The target is a bacterial protein of the polyketide cyclase/dehydrase/lipid transport family, with the sequence: MARAYYSTVFEQPAGEVWKIIRDFNNYPVWVHGEGTSEIEDGRSGDSVGAVRSLLYRERRIRQRLLAQSDVECFQTYEFAGPATLPVTDFKATLRVTPVIDGNRAFVEWWANFDCEATARAELTQTLAGWFETWLESLRDAMAV

The binder is a nanobody (VHH), which starts as: EVQLVESGGGLVQAGGSLRLSCVASGISFGDGAVAWYRQPPGNERDWVATIWEDITFYADSVKGRFTVSRDNAKNTLYLQMNSLEPEDTATYYCWDYYYEIWGQGTLVTVSS

Backbone model:
Amino acid sequence: MARAYYSTVFEQPAGEVWKIIRDFNNYPVWVHGEGTSEIEDGRSGDSVGAVRSLLYRERRIRQRLLAQSDVECFQTYEFAGPATLPVTDFKATLRVTPVIDGNRAFVEWWANFDCEATARAELTQTLAGWFETWLESLRDAMAV
Amino acid sequence: EVQLVESGGGLVQAGGSLRLSCVASGISFGDGAVAWYRQPPGNERDWVATIWEDITFYADSVKGRFTVSRDNAKNTLYLQMNSLEPEDTATYYCWDYYYEIWGQGTLVTVSS
Repeated sequence: MARAYYSTVFEQPAGEVWKIIRDFNNYPVWVHGEGTSEIEDGRSGDSVGAVRSLLYRERRIRQRLLAQSDVECFQTYEFAGPATLPVTDFKATLRVTPVIDGNRAFVEWWANFDCEATARAELTQTLAGWFETWLESLRDAMAV
Repeated sequence: EVQLVESGGGLVQAGGSLRLSCVASGISFGDGAVAWYRQPPGNERDWVATIWEDITFYADSVKGRFTVSRDNAKNTLYLQMNSLEPEDTATYYCWDYYYEIWGQGTLVTVSS
């Protein structure tokens, strides 16, 4: 079992950050700023069991929302079809926590997964780097 | 039709080199994760190397001797195998993580 983790602090209140993240279908608006997404079967983007179908770099990536809490401000998801990474049993969580000092937001993104033992360290580091990149994209989207 | 076709296997003396190719048709490798596996005679299929984006990963047994690469213009995955040892004898397979398909394999035999 491997774990990739990244966290950062946003200058915006947690509620404002969560408002953007909570819609599972809103992913392309703030991650990379490209691609399209739709929720299969007409479900809402905050419904547990919803599958988002992302078209990214000509690939269809399907992900299932496993858990969401508006009270605790987290969402957990898995791949609903083939992963785009050399991993299995992938589950990822985004969580937003208020930082009272300055009315800011602590945002964490992590994933747990299995992989080949000799690839573990580099995969973990690479995924954490992607989480960093994607959260910086969110920061840029919020600055507009 | 979606296919992965390996080639470049053969008989080689210990210490020698071979370059394997895997050509994809009906799909594009792109930046996706693709891998080489091998199945030694009478054994299970073992992971050898993976390329994802431009990042490469290797099994300990081949690190420093094998190099995985790809040429997206030719839609081809490569495995450069140097300093070959008899324990490298196996059928080598190409695997695409996204499409979840195997090639048919190419046999490498390393004689002592």

The site has three parts. Target R57 and R59 offer positive charge and long side chains to lean against, the loop from P82 to T88 presents a largely nonpolar surface, and a helix contributes T118, A119, E122, L123, T126 and W130. The nanobody meets them with its three binding loops, CDR1 to CDR3. Residues are numbered sequentially along each chain, without an antibody numbering scheme.

All structures and outcomes here come from a computer model, and none has been measured. Each design is compared with the baseline, the best sequence up to that point.

## Design 1: all three loops

With G32W, I55L, Y58V and Y98F together, predicted affinity rises. In CDR1, G32 only grazes target R59, whereas W32 spreads against target Y56, R57, R59, I61 and T84. In CDR2, L55 keeps target T126 but leaves E122, and V58 loosens the backbone hydrogen bond to target T118. In CDR3, F98 touches target R59 and P82, giving up the tyrosine's hydrogen bond to the R60 backbone.

Binder D96 and Y99 also engage target R59, while F29 loses its hydrogen bond there and E100 leaves target P82. The tryptophan's broad surface is a plausible source of the gain, though no mutation is isolated. This becomes the baseline.

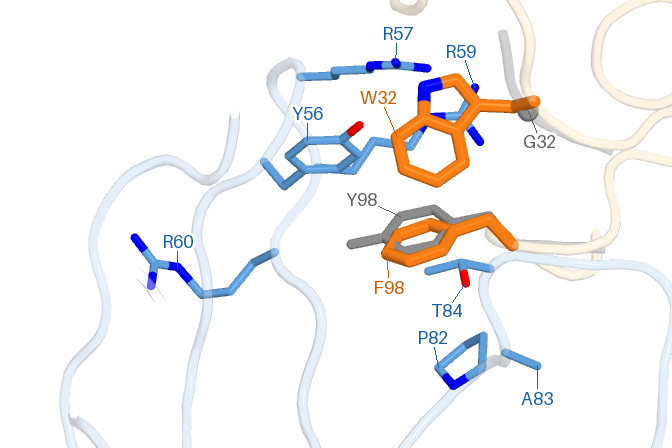
Y98F and G32W near target Y56, R57, R59, P82 and T84, with old side chains gray, new ones orange and target residues blue. Dashes in these pictures mark polar contacts in a single prediction; some don't hold up in repeat predictions, and the text doesn't count them.

## Design 2: position 33

A33F is predicted to weaken binding sharply. The small CDR1 alanine rests against target P86, and with phenylalanine the model finds no reliable binding arrangement. There is probably too little room for a ring, so A33 stays.

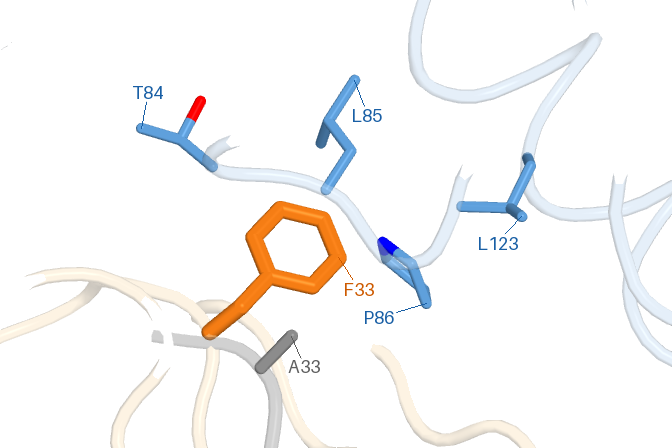
A33F beside target T84, L85, P86 and L123.

## Design 3: positions 29, 58, 97 and 98

F29L, V58D, Y97I and F98Y give a far lower predicted affinity. In the baseline, F29 and V58 hardly reach the target, while CDR3 residues Y97 and F98 cover target P86, R59 and P82. The variant cannot be placed with confidence, so its contacts cannot identify the cause. The baseline stands.

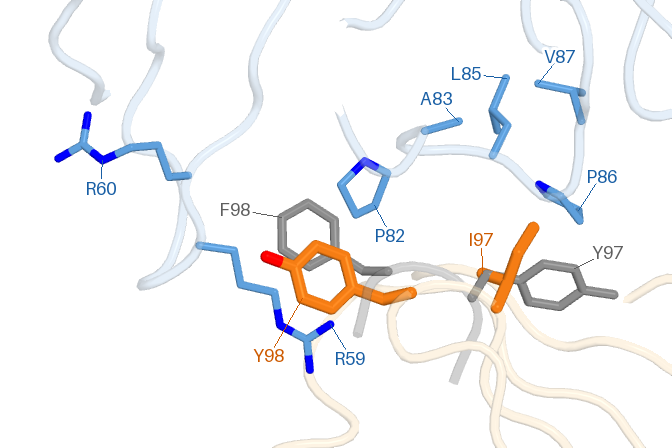
F98Y and Y97I near target R59, P82 and P86.

## Design 4: position 31

Predicted affinity rises with D31Y. This CDR1 position trades a salt bridge to target R57 for contact through an aromatic ring. An exposed salt bridge can be worth little, since both charges interact well with water, and binder E53 already pairs with this arginine. That may be why the aspartate is dispensable. Y31 joins the baseline.

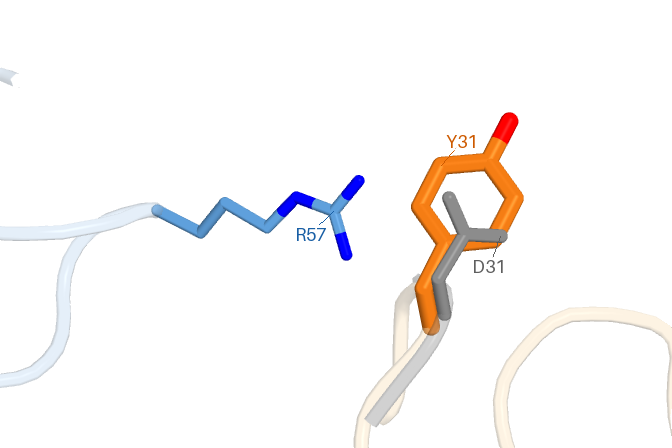
D31Y next to target R57.

## Design 5: position 31 again

On making Y31I, predicted affinity falls steeply. Isoleucine scarcely reaches target R57, and binder W32 and E53 lose their contact and salt bridge with that arginine too. A side chain branched so near the backbone may shift the loop and disturb other interactions. The baseline keeps Y31.

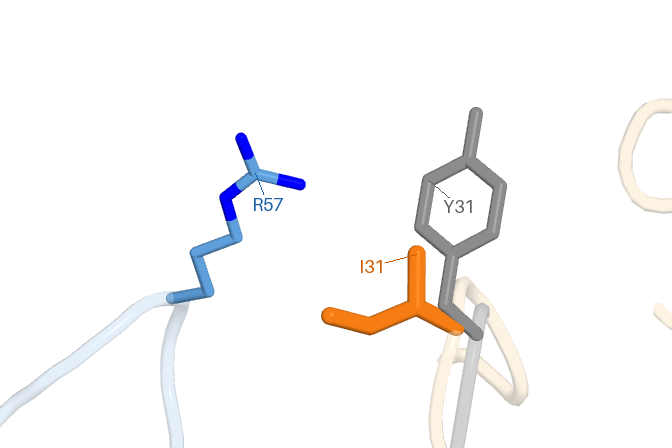
Y31I next to target R57.

## Design 6: positions 32, 58 and 98

W32G, V58Y and F98Y restore three starting residues, and predicted affinity is much lower. Glycine gives up the tryptophan's whole patch, merely brushing target R59. Y58 loosens the backbone hydrogen bond to target T118, which V58 makes in the current baseline. Y98 and F29 regain their hydrogen bonds to target R60 and R59, but these do not compensate. Losing W32 is the likeliest cause, although it is not tested alone. The baseline is unchanged.

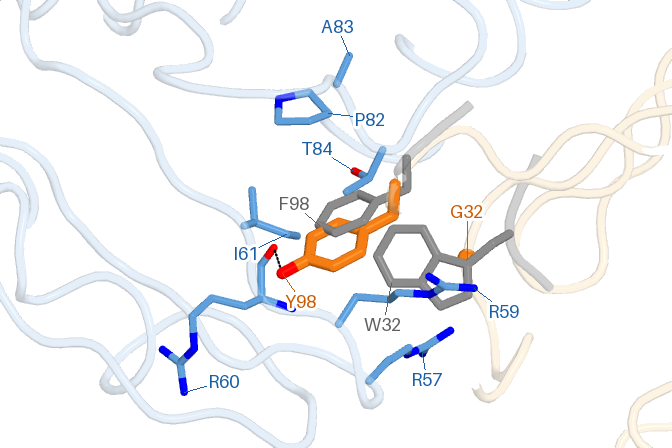
F98Y and W32G near target R57, R59, R60, I61 and T84.

## Design 7: position 58

V58P leaves predicted affinity about the same. Both residues hydrogen-bond to target T118 through the CDR2 backbone, which would explain why the swap matters little. V58 is retained.

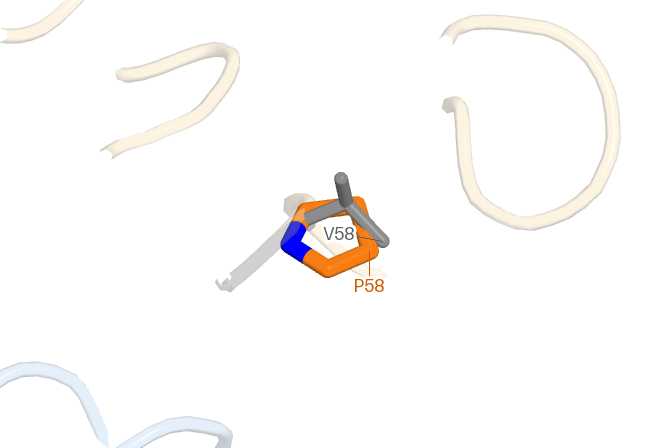
V58P, with no target residue close enough to be drawn.

## Design 8: CDR2 and CDR3

The combination T50G, F57L, D96Y and F98I is predicted to weaken binding greatly. It removes a threonine touching target P86, a ring lying on the target helix at A119, E122 and L123, a salt bridge to target R59, and a ring against R59 and P82. No dependable complex emerges, and any of these losses could contribute. None of the mutations is kept.

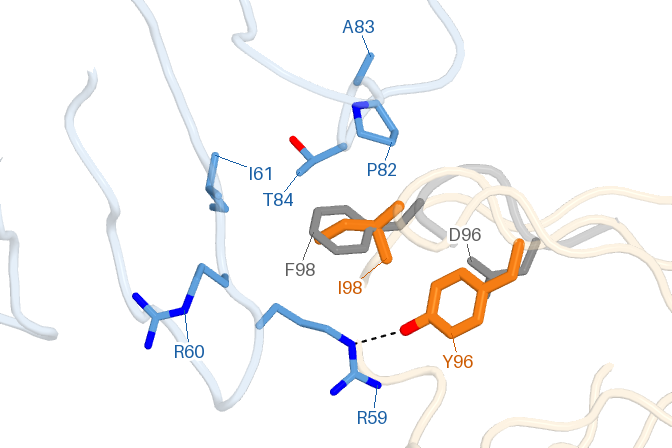
F98I and D96Y near target R59, I61, P82 and T84.

## Design 9: three CDR3 positions

D96L, Y97F and Y99D are together predicted to strengthen binding. The salt bridge to target R59 changes hands: L96 is hardly in contact, while D99 pairs with the arginine that Y99 only leaned on. F97 keeps the tyrosine's contact with target P86. Elsewhere, binder I27 reaches target R59 and F98 reaches A83. The negative charge may be better placed at 99, though the credit belongs to the set. All three enter the baseline.

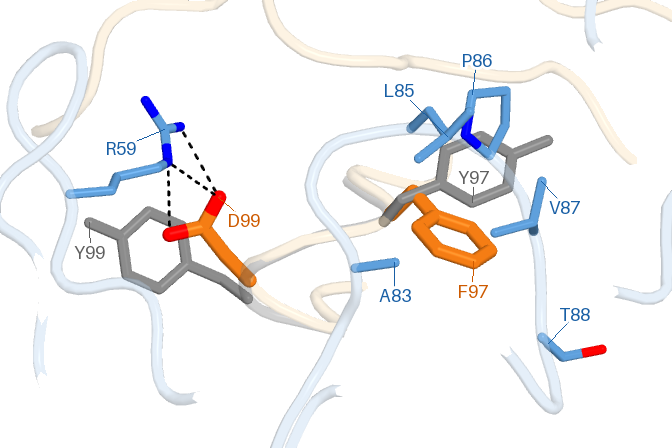
Y97F and Y99D near target R59, P86 and V87.

## Design 10: positions 28, 52 and 98

With S28Q, W52T and F98A, predicted affinity drops heavily. S28 binds target R59 through its backbone, but the other two mutations remove large rings. W52, in CDR2, spans target L85, P86, L123, T126 and W130 and hydrogen-bonds to the T84 backbone. F98 now covers target R59, I61, P82 and A83. The model cannot settle on a complex, plausibly because so much nonpolar surface is gone. The baseline holds.

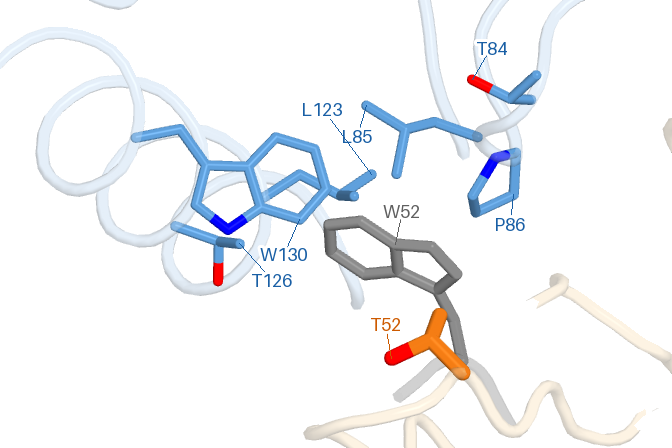
W52T among target T84, L85, P86, L123, T126 and W130.

## Design 11: the same CDR3 trio

Predicted affinity is far lower for L96I, F97Q and D99G. L96 has little target contact to lose, but F97Q removes the ring on target P86, and D99G removes the salt bridge to R59 while making the loop more flexible. With no trustworthy structure for the variant, these effects cannot be separated. The baseline remains design 9.

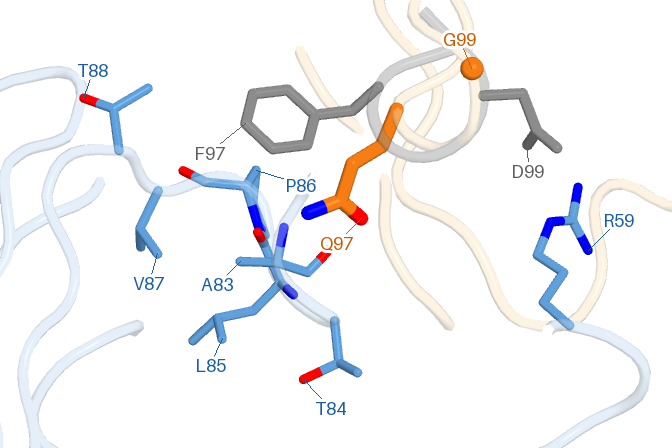
F97Q and D99G, laid onto the earlier design's pose, near target R59, P86 and V87.

## Design 12: positions 31, 32, 52 and 96

Y31D, W32G, W52F and L96D bring a large fall in predicted affinity. The aspartates return to positions that once paired with target R57 and R59. However, W32, which now also hydrogen-bonds to the target R57 backbone, is gone, and W52 becomes smaller. The model offers no convincing complex, perhaps because both tryptophans are lost at once. The variant is discarded.

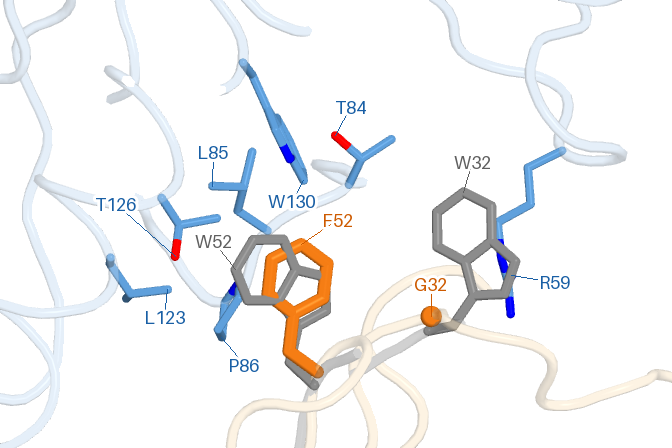
W52F and W32G near target R59, T84, P86, L123 and W130.

## Design 13: a return to position 31

Y31N is predicted to strengthen binding. Asparagine makes only glancing contact with target R57, where tyrosine lay against it, so direct contacts do not explain the gain. Isoleucine also had little contact yet fared much worse, on an earlier baseline. One inference is that this position acts through loop shape, since asparagine accepts backbone conformations that isoleucine resists. N31 is carried forward.

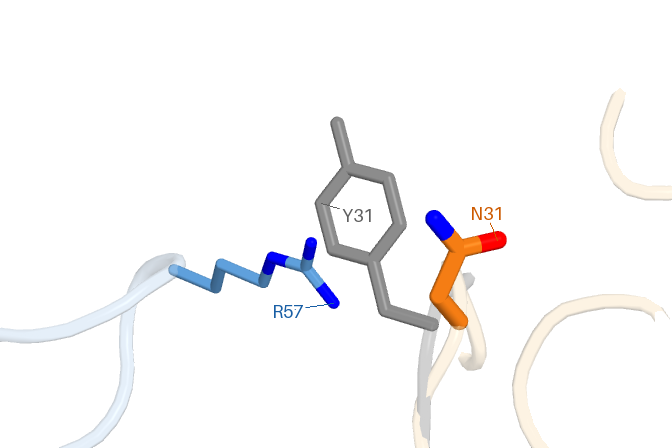
Y31N next to target R57.

## Design 14: position 52

For W52F alone, predicted affinity falls drastically, and the binder has no reliable placement. Phenylalanine is still aromatic, but it is smaller and lacks the ring NH that can donate a hydrogen bond to the target T84 backbone. Bridging the target's loop and helix seems to need tryptophan's size, its hydrogen bond, or both. This mutation could by itself account for the result of design 12. W52 stays.

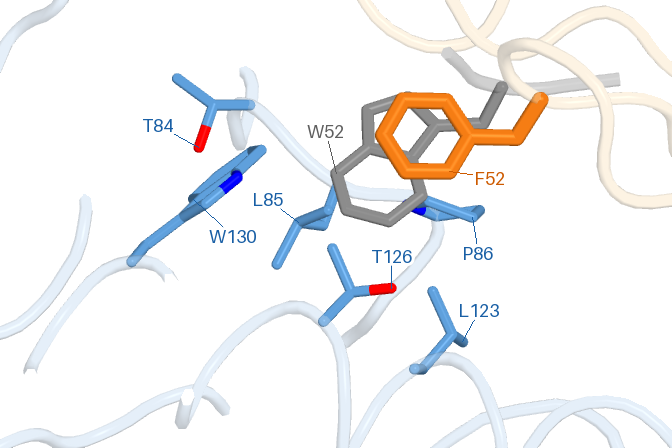
W52F among target T84, L85, P86, L123, T126 and W130.

## Design 15: CDR1 and position 98

F29Y, N31Q, A33Y and F98W are predicted to weaken binding severely. Each enlarges a side chain. F29 and N31 have little target contact, whereas A33 already touches target P86 and F98 fits against R59, I61, P82 and A83. The resulting complex is too uncertain to read. Crowding at 33 would agree with design 2, but the other mutations may contribute. The baseline is kept.

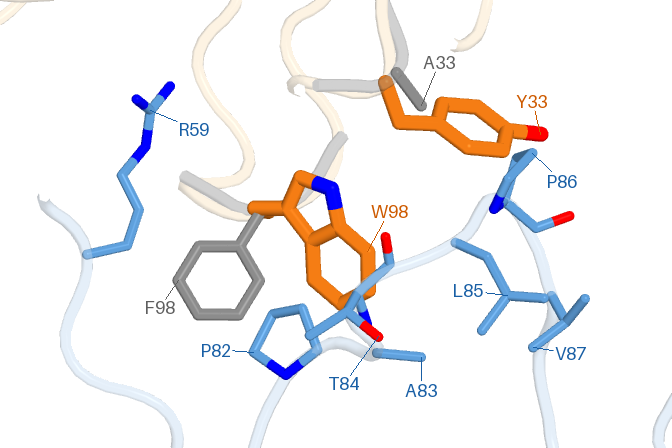
F98W and A33Y, laid onto the earlier design's pose, near target R59, P82, A83 and P86.

## Design 16: position 97

F97R makes no appreciable difference to predicted affinity. Phenylalanine touches target P86 and V87, while arginine keeps the P86 contact and hydrogen-bonds to the V87 backbone. Its long carbon chain and polar tip apparently make up for the ring. F97 remains in the baseline.

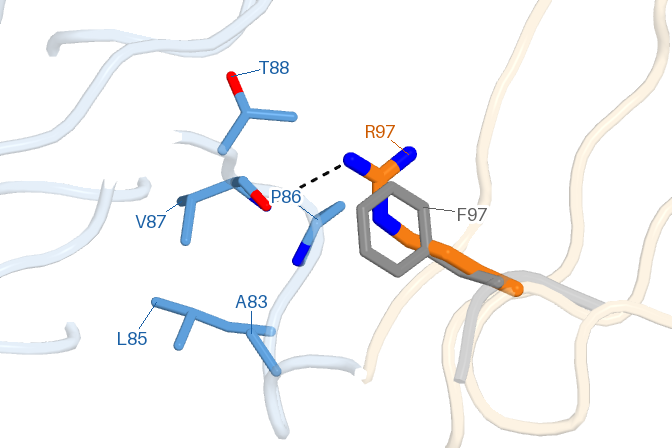
F97R beside target L85, P86, V87 and T88.

## Design 17: positions 32, 52 and 99

With W32E, W52F and D99W, predicted affinity is much lower. The mutations remove the ring beside target R57 and R59, shrink the ring between the target's loop and helix, and eliminate the salt bridge to R59. No credible complex is found. Since W52F alone has such an effect, little can be learned about the other two. The baseline is unchanged.

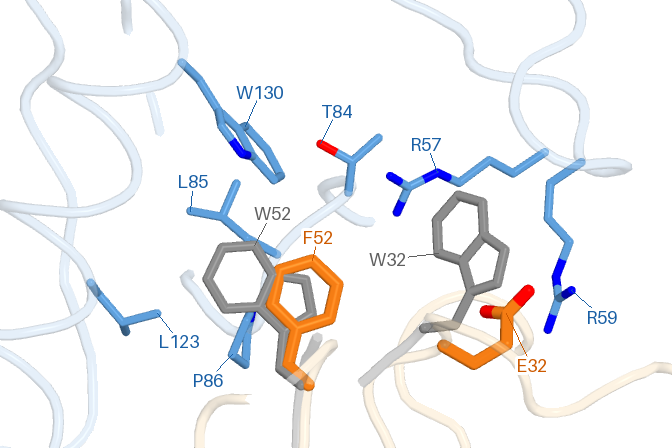
W52F and W32E, laid onto the earlier design's pose, near target R57, R59, T84, P86 and W130.

## The best design overall

Design 13 is the best, with a confidently modelled interface and a far higher predicted affinity than the start. It carries D31N, G32W, I55L, Y58V, D96L, Y97F, Y98F and Y99D.

Its sequence is: EVQLVESGGGLVQAGGSLRLSCVASGISFGNWAVAWYRQPPGNERDWVATIWEDLTFVADSVKGRFTVSRDNAKNTLYLQMNSLEPEDTATYYCWLFFDEIWGQGTLVTVSS

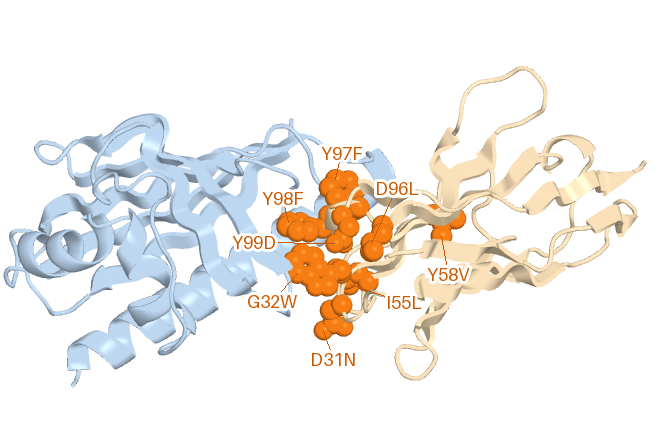
The whole final complex, with the target pale blue, the binder pale orange and side chains that differ from the start as orange spheres.

## What this target wants

The predictions favor two tryptophans in the binder. W52 joins the target's T84 to P86 stretch to its helix, and even phenylalanine does not replace it. W32 covers the patch around target R57 and R59, though its support comes only from combined mutations. The same caution applies to the rings of F57, on the helix, and F98, between target R59 and P82.

Around these, the favored design pairs binder E53 and D99 with target R57 and R59, and keeps a small alanine at 33 against target P86. At binder position 31, asparagine is preferred and no salt bridge is needed. Position 58 accepts valine or proline, and 97 accepts phenylalanine or arginine. The predictions argue against a bulky ring at 33, isoleucine at 31, and shrinking either tryptophan.